Mutating a nanobody against a Bacteroidota peptidylprolyl isomerase

The starting design is a 125-residue nanobody that sits with its CDR3 loop in a hydrophobic pocket of the target, a peptidylprolyl isomerase from Bacteroidota. All structures and effects on binding here are computed, so treat them as reasonable guesses rather than measurements.

Target: MIPLTDENLVEELTKYGNENRETLVVMKTPKGVMTIQLYENTPLHRANFIRLIKNGFYNGTEFYRVINHFMIQGGDSDGFERQYVKQKMGTYTLPAEFRKENIHKKGALSMAREYENNPEKRSVAFEFFIIQGTRYTAGELLGAEQQYHLFISPVHQEIYKTQGGTPHLDGQHTVFGQVIEGLEVIDSLAAVTVDEGNWPIEKMSIDLEIRD

Starting nanobody: QVQLVESGGGVVQPGRSLRLSCAASGSTFSITKTGWYRQAPGKQRELVASIRVYSDTTNYADSVKGRFTISRDNSKNTMYLQMNSLKPEDTAVYYCYADVFSTRNLRDPSRTIYWGQGTQVTVSS

Co-folded model of the target and the binder:
């Protein structure tokens, strides 16, 4: 296993993804278990996530930023041993894999990114978020389209009205998966007590594993 | 954006103490965790100590537990690393860092780490 860099990640993750075809993962948290399906149309993000899971990277990490009615963000920890695992995985960012069909509906798995000095909207290597969101009215969706210069198809408008989500993130972050079981766990996690920086007072640990 | 400036490094004998300071300026309200990394010649940068801004929860590398203490002075936007009982293996460039989450437009799921330029600590007889 070699550390990834911005120079080698596309070749290495393409190869890894071809050799590791899994699309179903299980996330265990103090509030319950979620089953997540990873999208094949985001092959670099899928391969990266699978690579990190199989190397034990995420186990013992936590949701360090939780904002009720918006999202839960995690995939990092403070521990000294995490530092060594990060070094073994590499120092890199991922090219954006925006897909019109992959929207930030409730349960969407999406990647964090830097907003400054990142015109290509590349994802960070490790840290992700899961959308809780809110349901939208037709008027709120029209407002979002105008404010963020979006077109939201009728099919996607129906999803945002019924399931909810966060449409302003579409085209801004790579959505690479979807919670398909345990959607209610998102609400339980989003509702925990947080400090002034939105970090949960009680640790909301993450353990991830591949589902056969 | 956030700017970090370290000070307090120097050359000391083993067993002595130093206190490093890290002054933060700019959009400091968005800092949620801050701390110190160090890098010895020919080695990778390693975490030494961290402190969460709003809970004051601290974390230390095993090699420095009991000898180093991280602290903050909110009124000055300054973080400190008190380094006692220094050993030659503590010789390194020490970097402060800050984890920042954007509050621009309320809800941007970002992660940015800012680094200082580093301060040299040399422990030798």

Numbering runs sequentially along each chain, without an antibody scheme. The binder's Pro109 occupies the pocket, among the target's Phe70, Phe129, Leu169 and His173, and the loop's backbone on either side hydrogen bonds to the target. Much of the nearby surface is acidic: binder Arg111 pairs with target Asp76 and Glu127, binder Lys33 with Asp78, and binder Arg52 with Asp195. The framework leans on the target around Phe80, Gln83 and Gln87.

The first design changes lysine 33 to asparagine in CDR1, and it is expected to fall short of the starting nanobody in binding. Lysine lies against the target's Asp78 and Trp199 and forms a salt bridge with the aspartate. The shorter, neutral asparagine keeps only the Trp199 contact, so the lost charge pair is the likely cost. Lysine stays.

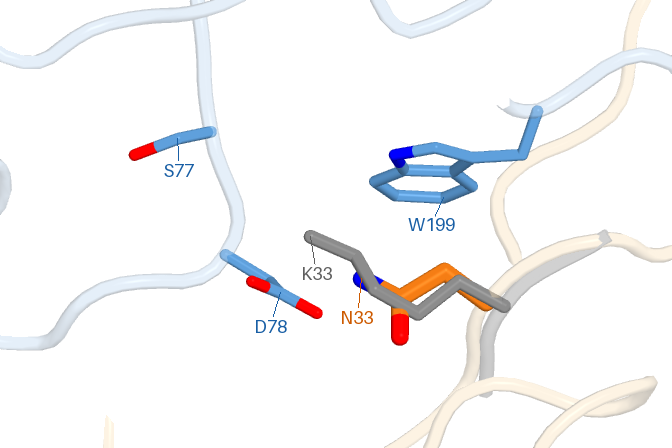
Lysine 33 (gray, the old side chain) to asparagine (orange, the new one), with target Ser77, Asp78 and Trp199 in blue. The close-ups each come from a single predicted structure, whose polar contacts are dashed; the discussion ignores those that don't recur across predictions.

Changing aspartate 99 to arginine and proline 109 to isoleucine, both in CDR3, is predicted to improve binding by a large margin. Asp99 has no stable partner, whereas arginine rests on the target's Tyr64 and forms salt bridges with Asp76 and Glu127. The binder's Arg111 meanwhile trades target Asp76 for Glu114. Isoleucine keeps proline's pocket contacts and adds target Met71 and Ala112, plus a backbone hydrogen bond to Tyr115. Better charge matching and a fuller pocket are both plausible reasons, but their shares can't be separated. This becomes the best design so far, and both mutations carry forward.

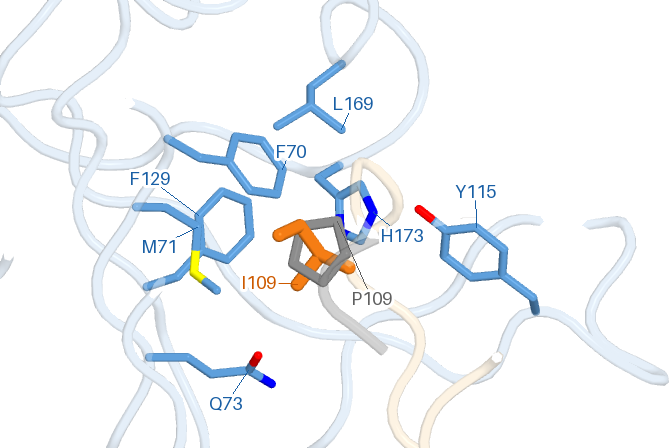
Proline 109 to isoleucine, among target residues including Phe70, Met71, Phe129 and Leu169.

Relative to that design, arginine 107 to isoleucine in CDR3 weakens the predicted association. Arginine lies against the target's Phe70, while isoleucine settles against Tyr148 and His168, keeping the backbone hydrogen bond to His168. Two other hydrogen bonds disappear, from binder Tyr97 to target Asp78 and from the backbone of binder Leu106 to target Arg65. The new packing apparently doesn't repay those losses, and the mutation is dropped.

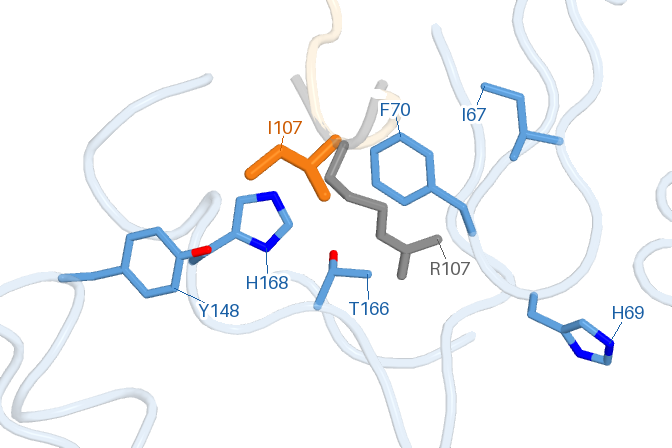
Arginine 107 to isoleucine, near target Phe70, Tyr148 and His168.

Modelling tyrosine 54 to histidine in CDR2 suggests essentially unchanged binding. Tyrosine covers the target's Asp195, Glu196 and Gly197, and the smaller ring still reaches the first two. The Gly197 contact seems to matter little, though with nothing gained, tyrosine stays.

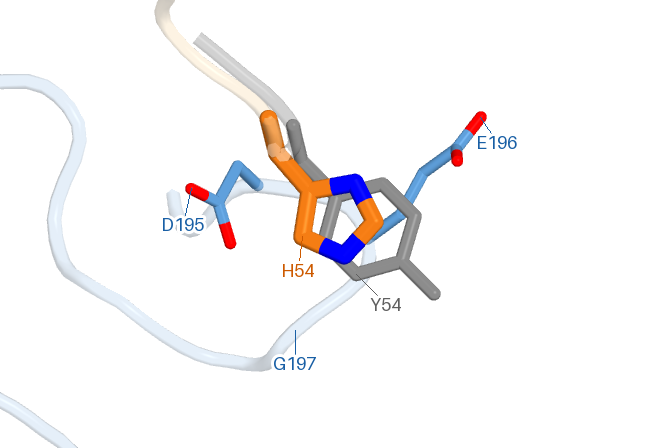
Tyrosine 54 to histidine, beside target Asp195, Glu196 and Gly197.

For phenylalanine 29 to isoleucine in CDR1, the computed effect on binding is about nil. Neither side chain makes a lasting contact with the target, which fits a neutral exchange of one hydrophobic residue for another. It isn't carried forward.

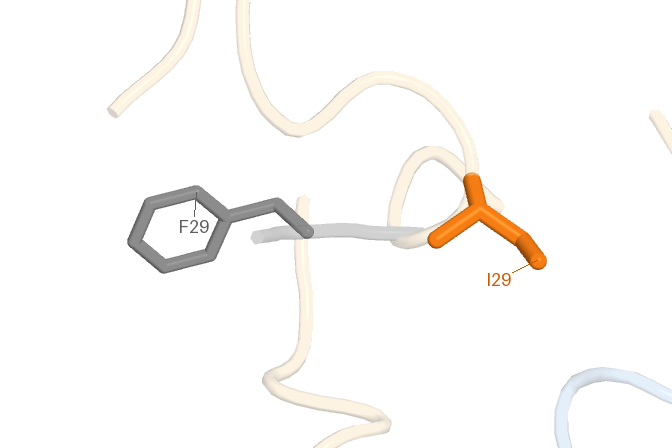
Phenylalanine 29 to isoleucine, with the old binder laid onto the new pose and no target residue close enough to draw.

Given arginine 111 to tryptophan in CDR3, the variant is expected to roughly equal the best design so far. Arginine's salt bridges to the target's Glu114 and Glu127 go, but tryptophan packs against both and hydrogen bonds to Glu127. The contact with target Val124 and the backbone pairing with Arg113 survive. A large ring with a hydrogen bond donor can apparently stand in for the charge here. Arginine is retained.

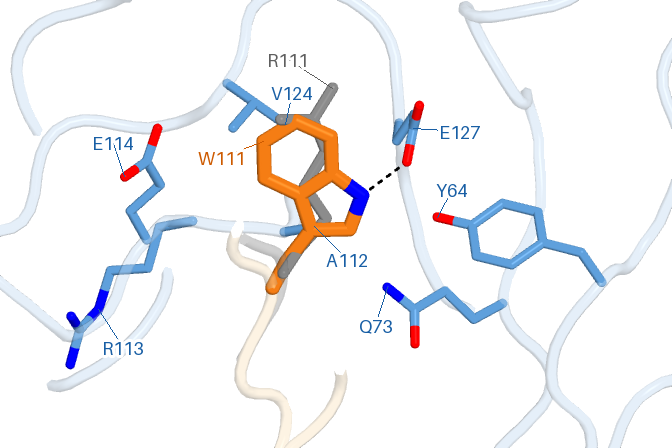
Arginine 111 to tryptophan, with target Arg113, Glu114, Val124 and Glu127.

Combining threonine 32 to tyrosine in CDR1 with arginine 107 to glycine is predicted to impair binding. Threonine only grazes the target's Gly197 and Trp199, while tyrosine makes fuller contact with Tyr64 and Trp199. Glycine keeps the backbone bond to target His168 but has no side chain to offer Phe70, and it may loosen the loop. Either mutation could be responsible, and neither is kept.

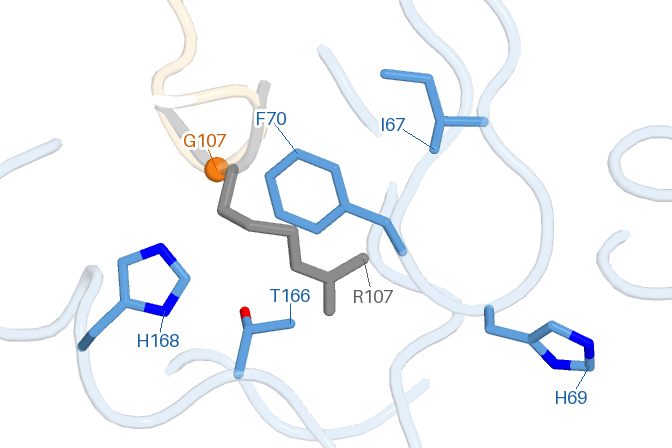
Arginine 107 to glycine, near target Ile67, Phe70 and His168.

Compared with the best design so far, arginine 107 to valine weakens the modelled association. Valine touches the target's His168 and keeps the backbone bond to it, but leaves Phe70. As with isoleucine, binder Tyr97 and Leu106 lose their hydrogen bonds to the target. The two results suggest that beta-branched hydrophobic residues suit this part of the loop poorly, so arginine stays.

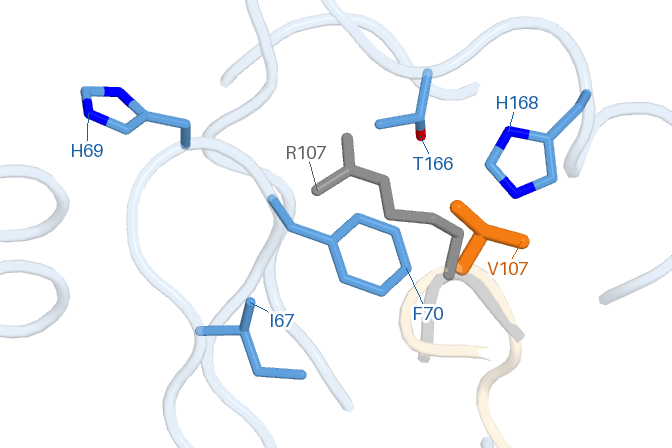
Arginine 107 to valine, near target Phe70, Thr166 and His168.

The prediction for tyrosine 97 to asparagine with arginine 107 to asparagine suggests poorer binding. At the base of CDR3, Tyr97 hydrogen bonds to the target's Asp78, whereas the shorter asparagine finds no regular partner. Asn107 holds only the backbone bond to target His168, without the Phe70 contact. Each site gives something up, so the blame can't be assigned to one, and the pair is discarded.

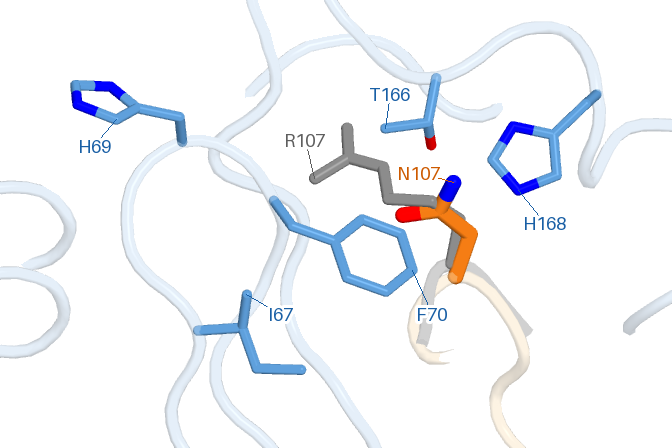
Arginine 107 to asparagine, near target His69, Phe70 and His168.

For arginine 52 to asparagine in CDR2 with arginine 99 to serine, the computed effect is strongly unfavorable. Arg52 normally pairs with the target's Asp195, lies against Trp199 and hydrogen bonds to the backbone of Pro200, while Arg99 bridges to target Asp76 and Glu127. The mutant can't be placed reliably on the target, so there are no new contacts to read. Removing two positive charges that face an acidic surface is a reasonable explanation, and both arginines stay.

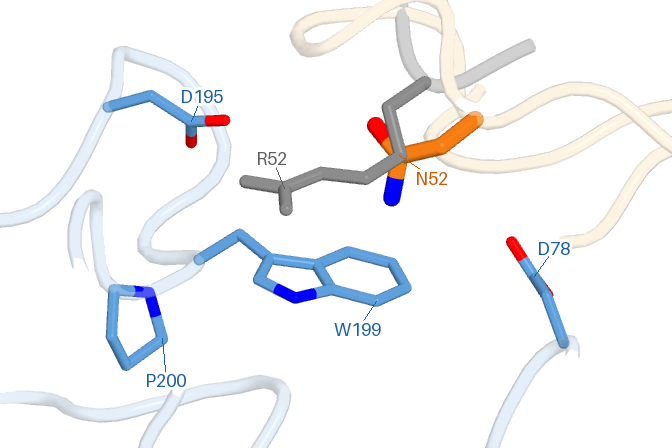
Arginine 52 to asparagine, with target Asp78, Asp195, Trp199 and Pro200.

Given leucine 106 to histidine and threonine 112 to tyrosine, both in CDR3, the variant is expected to bind less well than the best design so far. His106 loses leucine's backbone hydrogen bond to the target's Arg65 and only brushes Arg65, Ile67 and Phe70. Tyr112 replaces a glancing contact with target Glu114 by packing against Tyr115 and Glu116. The lost bond may outweigh that packing, or the bulky tyrosine may itself be a burden. Neither is adopted.

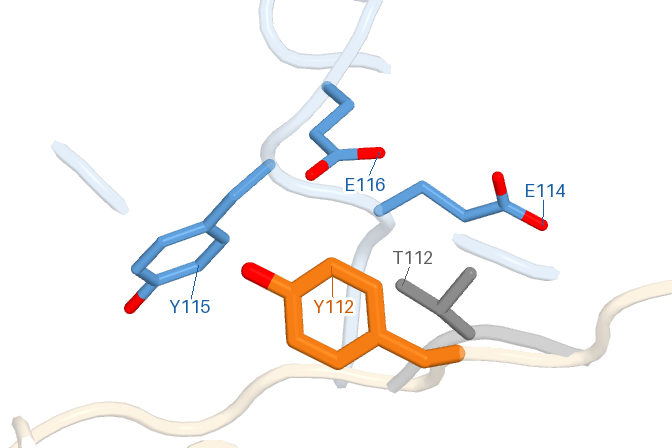
Threonine 112 to tyrosine, beside target Glu114, Tyr115 and Glu116.

Pairing arginine 52 to lysine with arginine 107 to histidine makes little difference to predicted binding. Lysine keeps the positive charge and the contact with target Trp199, but loses the bonds to Asp195 and Pro200. Histidine leaves target Phe70 and instead packs against His168 and hydrogen bonds to it. So neither the Asp195 salt bridge nor that Phe70 contact looks indispensable, although one mutation could be offsetting the other. The best design so far is unchanged.

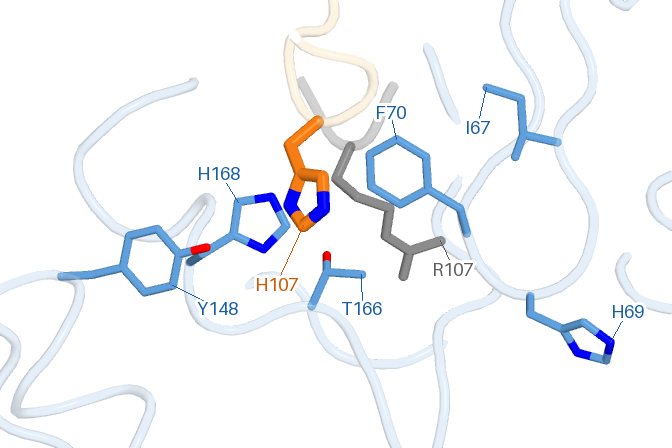
Arginine 107 to histidine, near target Phe70, Tyr148 and His168.

Relative to the best design so far, aspartate 108 to tryptophan in CDR3 strengthens the predicted association. Both residues lie against the target's Tyr115 and bond through their backbone to Arg65. Elsewhere, binder Glu46 gains a contact with target Phe80, while binder Ile109 and Ser110 lose interactions with Tyr115. The contacts don't clearly explain the gain, though a broader ring against Tyr115 or one less negative charge near an acidic target could help. Trp108 carries forward.

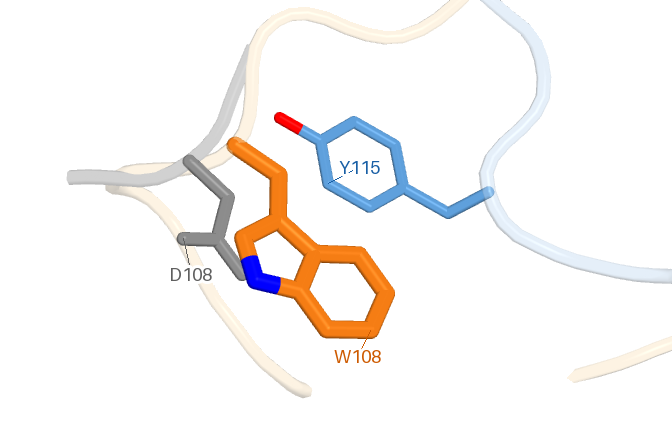
Aspartate 108 to tryptophan, beside target Tyr115.

Modelling arginine 99 to serine with arginine 107 to tyrosine on this new background suggests much poorer binding. Here Arg99 touches the target's Tyr64 and Trp199, bonds to the backbone of Asp76 and pairs with Asp78, and serine does none of this. Tyr107 keeps the contact with target Phe70 and the backbone bond to His168, but no longer packs against His168. The whole binder shifts, and its Tyr37 loses hydrogen bonds to the target's backbone. Ser99 also appears in the earlier severe loss, which points to Arg99 as an anchor, although neither design changes it alone. The pair is rejected.

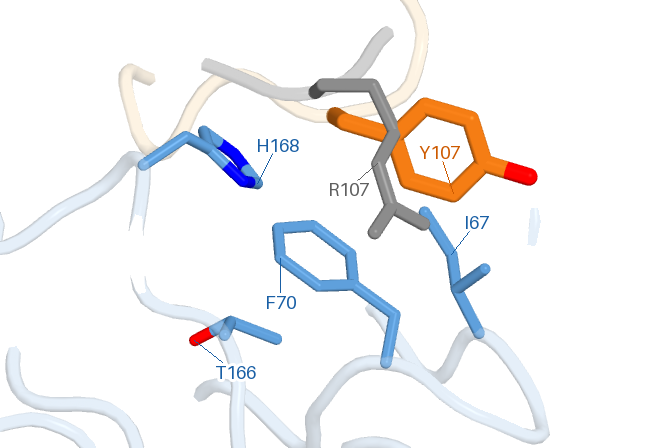
Arginine 107 to tyrosine, near target Ile67, Phe70, Thr166 and His168.

For leucine 106 to proline with threonine 112 to serine, the computed effect on binding is favorable. Proline keeps the backbone bond to the target's Arg65 and may stiffen the loop. Thr112 by now touches target Tyr64 and bonds to Glu127 through both backbone and side chain, and serine keeps those bonds while leaving Tyr64. The binder's Arg99 gains a hydrogen bond to Tyr64 and a salt bridge to Glu127, perhaps using the room freed by the missing methyl group, while its Tyr37 loses contact with target Asp78 and Phe80. Neither mutation can be credited alone, and both are kept.

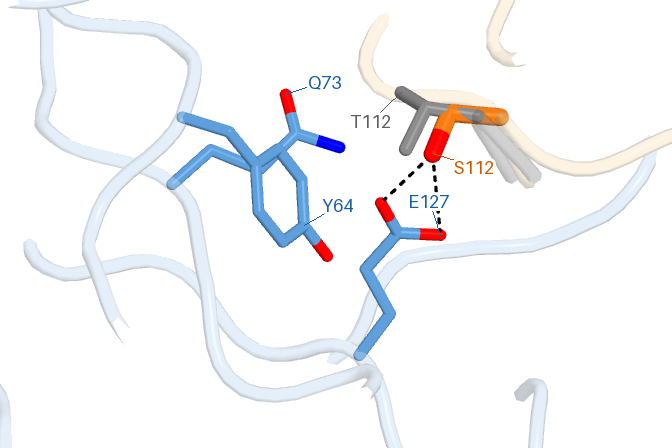
Threonine 112 to serine, with target Tyr64, Gln73 and Glu127.

That design is the best overall, carrying Arg99, Pro106, Trp108, Ile109 and Ser112, all in CDR3. It is predicted to bind far better than the starting nanobody, and its interface is modelled with confidence.

Final nanobody: QVQLVESGGGVVQPGRSLRLSCAASGSTFSITKTGWYRQAPGKQRELVASIRVYSDTTNYADSVKGRFTISRDNSKNTMYLQMNSLKPEDTAVYYCYARVFSTRNPRWISRSIYWGQGTQVTVSS

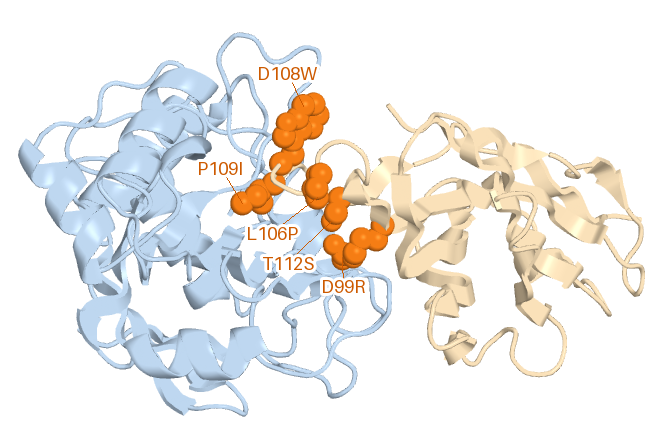
The whole final complex, with the target pale blue, the binder pale orange and the side chains that differ from the start as orange spheres.

For this target, the predictions favor a hydrophobic side chain in the pocket and positive charges facing the acidic surface beside it. On the binder, that means isoleucine at 109 against target Phe70, Met71, Phe129 and Leu169, arginine at 99 reaching target Asp76, Asp78 and Glu127, lysine at 33, and probably a basic residue at 52. They also favor tryptophan at 108, proline at 106 together with serine at 112, and a loop backbone that keeps its hydrogen bonds to target Arg65, Gln73, Arg113 and His168.

Binder positions 29, 54 and 111 tolerate the replacements tried, while 107 does best with arginine or possibly histidine. The predictions argue against isoleucine or valine at 107, against short neutral residues at 33 and probably 99, and against assuming that a bulkier side chain helps just because it touches more of the target.